Interviewer: The target is plastocyanin from an unclassified Candidatus Nitrotoga: MGLAAISMTVSAAPNEASGEYHATRKPITVTIDAFQFQPDKIRIKRGQSVIFINKDEVPHTVTPDKNAHFVPSGIIKGGEQHEVLFDSAGVQNYSCDFHPSMRGRVIVK

The starting nanobody, numbered sequentially along its chain, is: DVQLQASGGGSVQAGGSLRLSCVASQNVYSFLAIGWYRQVPGSQRERVALILSRFIEYAGSVEGRFTISRDNAKNSIYLQMNNLKPEDSAVYYCKAMDYGDYWGQGTQVTVSS

Here is the predicted structure of the unmutated complex.
């Protein structure tokens, strides 16, 4: 009967609720919506990746600023998502190539 | 408030050309995105052309035949439609986007066989 398991998956227990990391990791996500990165600042550990989810109908990019060191996302089409790896420690500022005022920051420890 | 007025629709035979115009109430380079959309009765609106700053994108069905452009001196957005096909018949709408969305009134394009 796996019906109880379906209920548990619907509740999607937070990583902190278990108090232990055995089988669950919360995804690290940034939403692109209304020409903004949300949240526009995050803190992660070196080697972690971030999933950028484009909820706008138009394409955007996650492009490193001149002092940032990571492989750019390239074009993320509307409704699509892209994983970006942040393997360099420090402050990784980024922007959208199409909209320079769209800015974000990843603090990598 | 942003206002957009589209015009230039009409009837043409297949293989013909039309140029749609959309006059904005403000500088067309101030928008974050600008597009042309079309709709036939009973269907969802479909984006056919898009300008994002330096990037231009077309729907596959119109690529090579349609060209989107803008003219800041006239606060205008254009869609040049060449080699028109009956399946291009639709109401065409211009759209401007910044932190909100703004639609123009539609202009009918009818392409006869």

Every structure and outcome here is computed rather than measured.

Is L32A with R54S predicted to disrupt association with the target?

Designer: Yes, predicted association weakens, so the starting design remains the current lead. Binder Leu32, in CDR1, rests against target Phe35 and His99. Alanine keeps the Phe35 contact and a backbone hydrogen bond to His99, but stops packing against that histidine. Binder Leu52 also loses target Val58. Lost packing may be the cost, since position 54 has no steady contact either way.

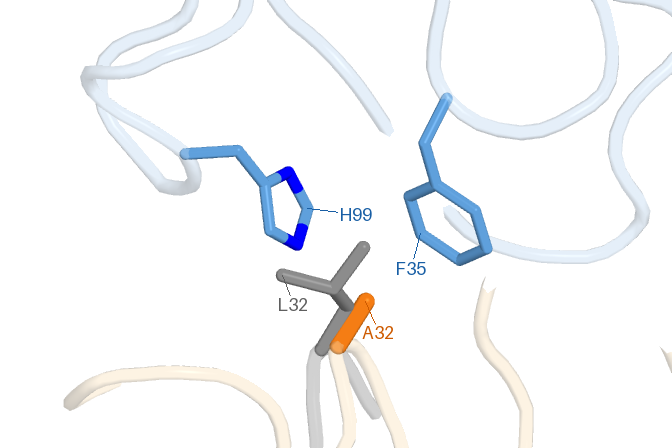
L32A beside target Phe35 and His99, with the old side chain gray, the new one orange and target residues blue. The close-ups each come from a single predicted structure, whose polar contacts are dashed; some don't hold up in repeat predictions, and the text doesn't count them.

Interviewer: Do L50E, S53T and R54F leave binding unchanged?

Designer: No, predicted binding drops sharply. In the current lead's CDR2, Leu50 meets target Val58 and Ser53 meets target Phe98. A charge beside the nonpolar valine could be costly, but the variant cannot be placed reliably, so its contacts are unknown.

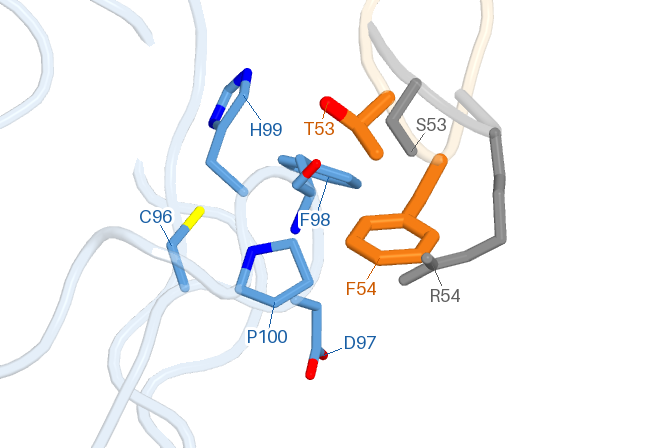
R54F and S53T overlaid on the earlier pose, near target Asp97, Phe98 and His99.

Interviewer: How does L32A with L52V compare with the current lead?

Designer: It falls short in predicted affinity. Binder Ala32 again gives up packing against target His99. Val52 keeps leucine's contacts with target Val58, Pro59 and Phe98 and adds His99, while binder Glu57 gains a salt bridge to target Lys77. Those additions apparently do not compensate.

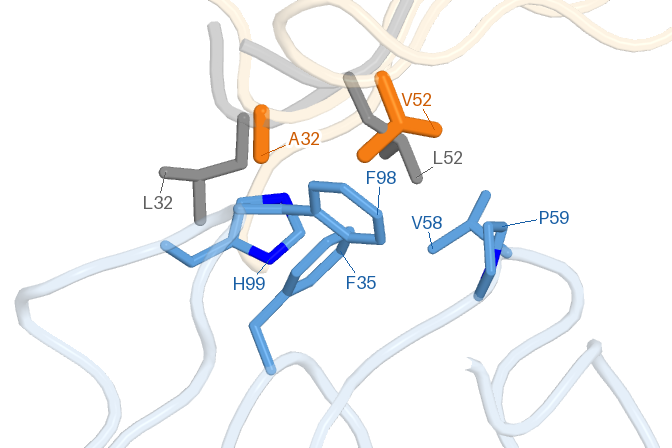
L52V and L32A with target Phe35, Val58, Pro59, Phe98 and His99.

Interviewer: Tell me whether A33R with E57G gains or loses affinity.

Designer: It loses a great deal of predicted affinity, leaving no dependable bound arrangement. Binder Ala33 sits against target Phe35, where a long, charged arginine may not fit. Binder Glu57 only grazes target Pro59, though glycine there could loosen the backbone.

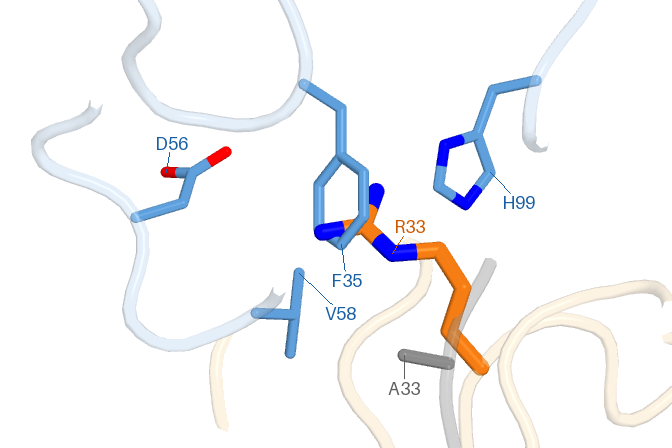
A33R overlaid on the earlier pose, near target Phe35, Val58 and His99.

Interviewer: Where does L52Q with R54G stand?

Designer: Far behind the current lead in predicted binding. Binder Leu52 lies against target Val58, Pro59 and Phe98, while Arg54 has no steady partner. With the variant's placement uncertain, contacts cannot say which change is responsible.

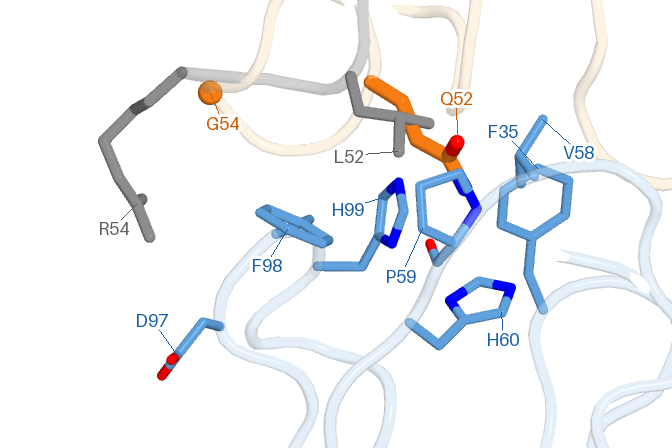
L52Q and R54G overlaid on the earlier pose, near target Val58, Pro59 and Phe98.

Interviewer: Is L50M with R54H predicted to be an improvement?

Designer: No, a large step backward, with no trustworthy pose. Methionine is nonpolar like binder Leu50, so the fit against target Val58 may depend on shape, although the histidine could also contribute.

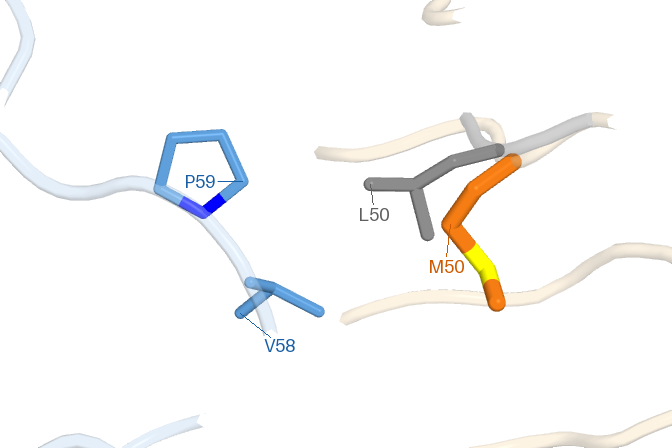
L50M overlaid on the earlier pose, beside target Val58 and Pro59.

Interviewer: Do R54K, F55Y and Y99G disrupt association?

Designer: No, predicted association improves, and this variant becomes the current lead. Binder Tyr55 covers target Pro59, Ile75 and Phe98 as phenylalanine did, and position 54 still has no steady partner. In CDR3, Tyr99 brushes target Ala34, Phe35, Gln36 and Ser101, whereas glycine brushes only Ala34 and Phe35. Binder Leu52 loses target Val58. These contacts do not explain the gain.

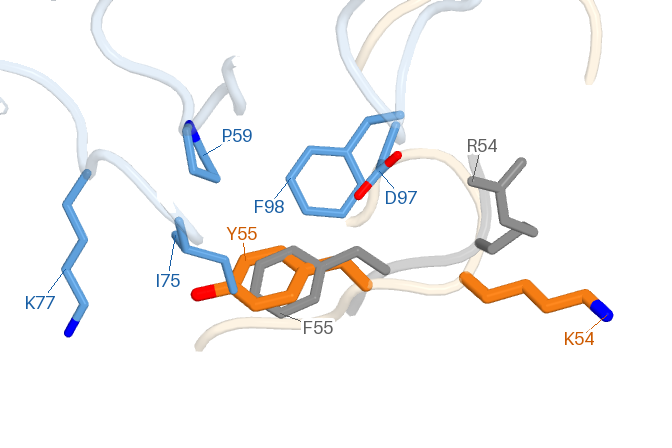
F55Y and R54K near target Pro59, Ile75 and Phe98.

Interviewer: Is binding unchanged after adding L32A, K95R and M97R?

Designer: No, predicted binding falls steeply, and the pose is unresolved. In the current lead, Lys95 forms a salt bridge with target Glu57, and Met97 lies against target Phe35, Glu57 and Val58. Arginines might crowd this partly nonpolar patch, while alanine shortens the side chain that reaches target His99.

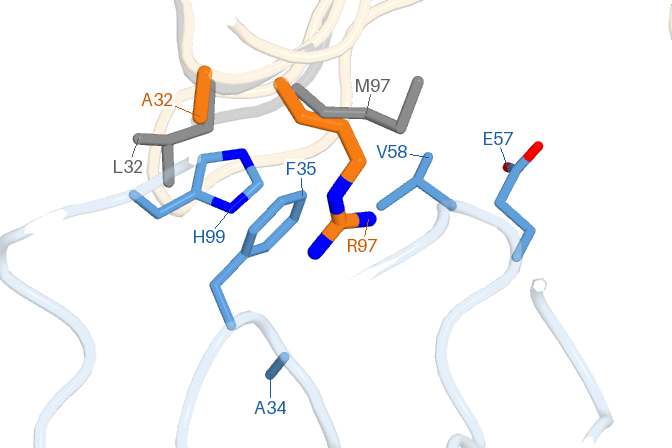
M97R and L32A overlaid on the earlier pose, near target Phe35, Glu57 and His99.

Interviewer: How do L50F, S53Y and E57F compare with the current lead?

Designer: They fall far short in predicted affinity. Binder Leu50 and Ser53 touch target Val58 and Phe98 respectively, and binder Glu57 skims target Pro59. Aromatic rings at all these positions may be too bulky, but there is no reliable pose to confirm it.

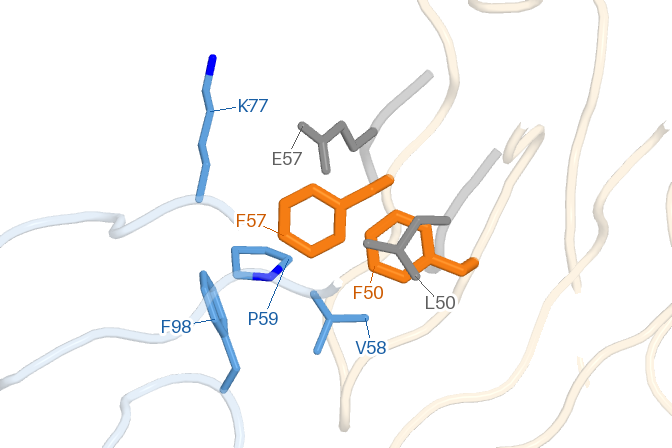
L50F and E57F with target Val58, Pro59, Lys77 and Phe98.

Interviewer: Does L32Q with L52Q gain or lose affinity?

Designer: It gains predicted affinity and becomes the current lead. Binder Gln32 preserves the packing against target Phe35 and His99, and the backbone hydrogen bond. Where Leu52 touches target Pro59 and Phe98, Gln52 lies against Val58, Phe98 and His99 and hydrogen-bonds to His99 and the Pro59 backbone. Its amide plausibly satisfies polar groups within a greasy patch. Yet L52Q fares badly alongside R54G, so context seems to matter, and neither glutamine earns sole credit.

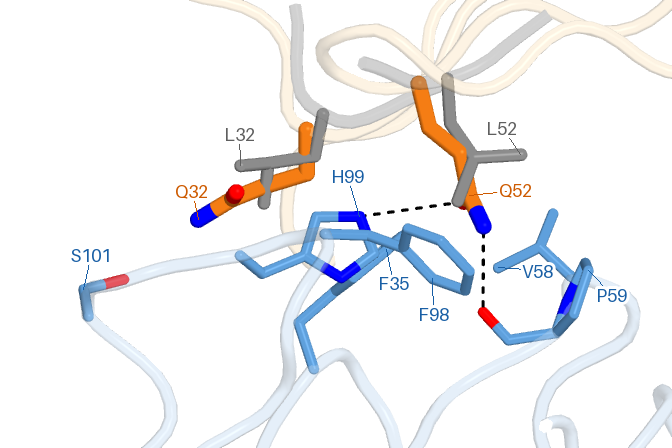
L52Q and L32Q with target Phe35, Val58, Pro59, Phe98 and His99.

Interviewer: Where does L50T with G99M stand against that design?

Designer: Far behind in predicted binding. Binder Leu50 now spans target Val58 and Pro59, but threonine reaches only Val58. Met99 trades glycine's light contacts for packing against target Gln36, and binder Ala33 and Glu57 pick up target Val58 and Pro59 respectively. However, binder Arg47 loses its salt bridge to target Glu57, and Gln52 its hydrogen bond to target His99. The losses seem to outweigh the added packing.

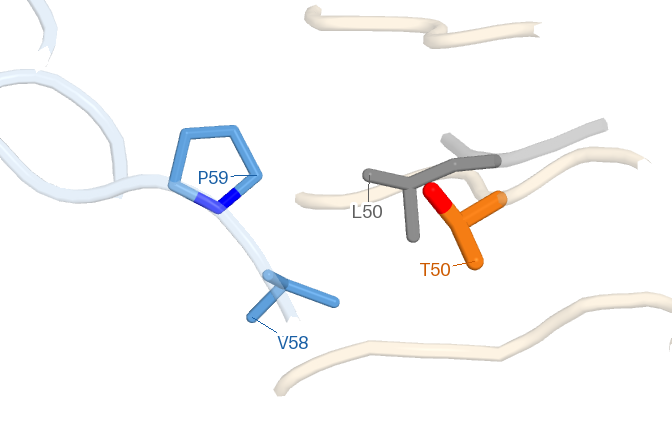
L50T beside target Val58 and Pro59.

Interviewer: Is L50F with S53G an improvement?

Designer: No, it is predicted to be a major setback. Binder Phe50 still touches target Val58 and Pro59, but Gly53 hardly reaches target Phe98, where serine packs, and Ala33 loses target Phe35. The larger ring, the more flexible glycine or both may shift the fit.

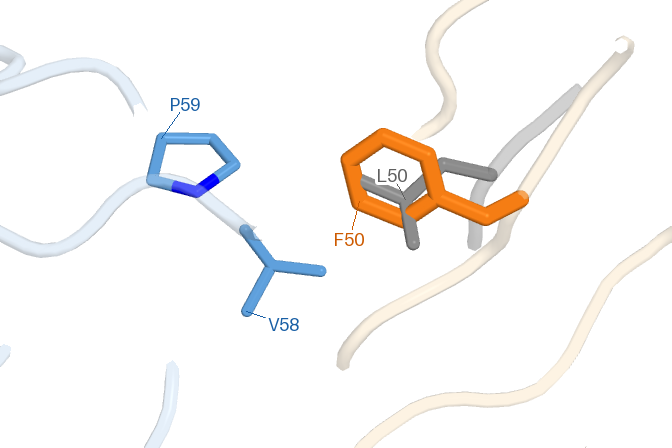
L50F beside target Val58 and Pro59.

Interviewer: Do A33G, L50I and E57D disrupt association?

Designer: Yes, severely in the prediction, with no credible placement. Glycine removes the methyl group touching target Phe35, isoleucine moves the branch point facing target Val58 and Pro59, and aspartate shortens a side chain that only skims Pro59. Any of these could contribute.

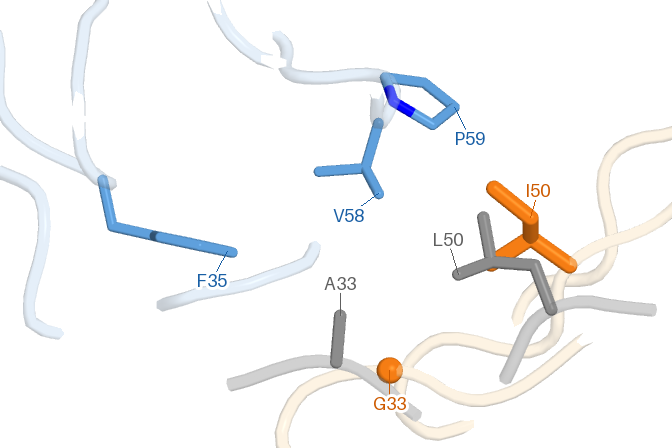
L50I and A33G with target Phe35, Val58 and Pro59.

Interviewer: Does A33L with Q52V leave binding unchanged?

Designer: No, predicted binding goes far down, and the new contacts are uncertain. Leucine may crowd target Phe35, and valine cannot make binder Gln52's side-chain hydrogen bonds to target Pro59 and His99.

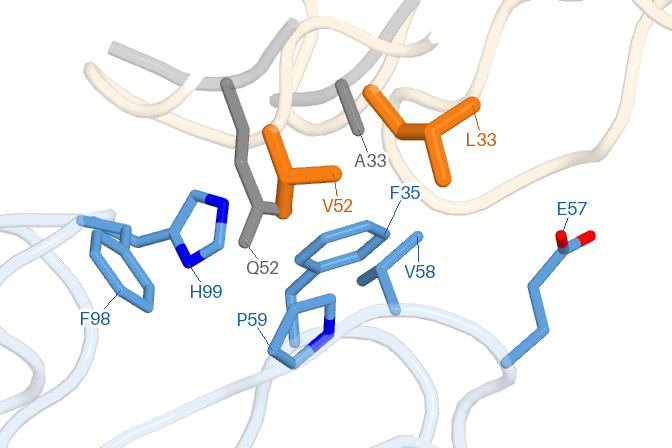
Q52V and A33L overlaid on the earlier pose, near target Phe35, Pro59 and His99.

Interviewer: How does A33E with Y55Q compare with the current lead?

Designer: Its predicted affinity is much lower, and no pose is convincing. Glutamate would put a charge beside target Phe35, while glutamine removes the ring covering target Pro59, Ile75 and Phe98. Both plausibly suit these nonpolar surfaces poorly.

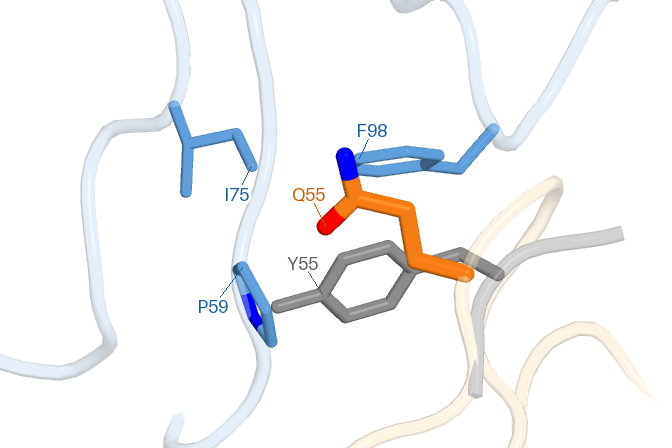
Y55Q overlaid on the earlier pose, near target Pro59, Ile75 and Phe98.

Interviewer: Tell me whether A33S with L50I gains or loses affinity.

Designer: It loses predicted affinity heavily. Binder Ile50 keeps target Val58 and Pro59, but Ser33 only grazes target Phe35 and Val58, replacing alanine's firmer Phe35 contact. Binder Gln52 loses its hydrogen bond to target His99, and Met97 loses target Val58. Even modest changes appear to unsettle neighbouring contacts.

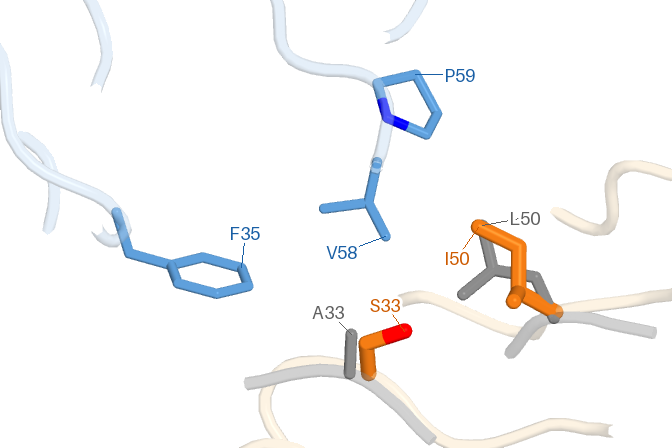
L50I and A33S with target Phe35, Val58 and Pro59.

Interviewer: Which design is best overall?

Designer: The one carrying L32Q, L52Q, R54K, F55Y and Y99G. It is predicted to bind far better than the start, with moderate confidence in its interface: DVQLQASGGGSVQAGGSLRLSCVASQNVYSFQAIGWYRQVPGSQRERVALIQSKYIEYAGSVEGRFTISRDNAKNSIYLQMNNLKPEDSAVYYCKAMDGGDYWGQGTQVTVSS

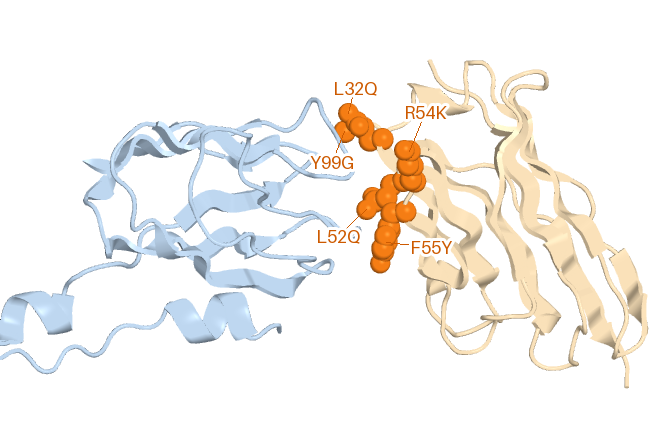
The final complex, with the target pale blue, the binder pale orange and the changed side chains as orange spheres.

Interviewer: What does this target want from a binder?

Designer: The predictions favor a close fit over its nonpolar loop residues: small Ala33 against target Phe35, Leu50 against Val58 and Pro59, Ser53 against Phe98, and an aromatic ring at binder position 55 over Pro59, Ile75 and Phe98. They also favor glutamines together at binder positions 32 and 52, combining packing with hydrogen bonds around target His99. Target Glu57 is held by a hydrogen bond from binder Tyr37 and salt bridges from Arg47 and Lys95, with Met97 packed alongside, although binder Asp101 leaves a like charge nearby.

The predictions argue against alanine at binder position 32, new charges facing the nonpolar patches, and replacing Ala33 or Leu50, even conservatively. Because every variant combines changes, each of these preferences is an inference.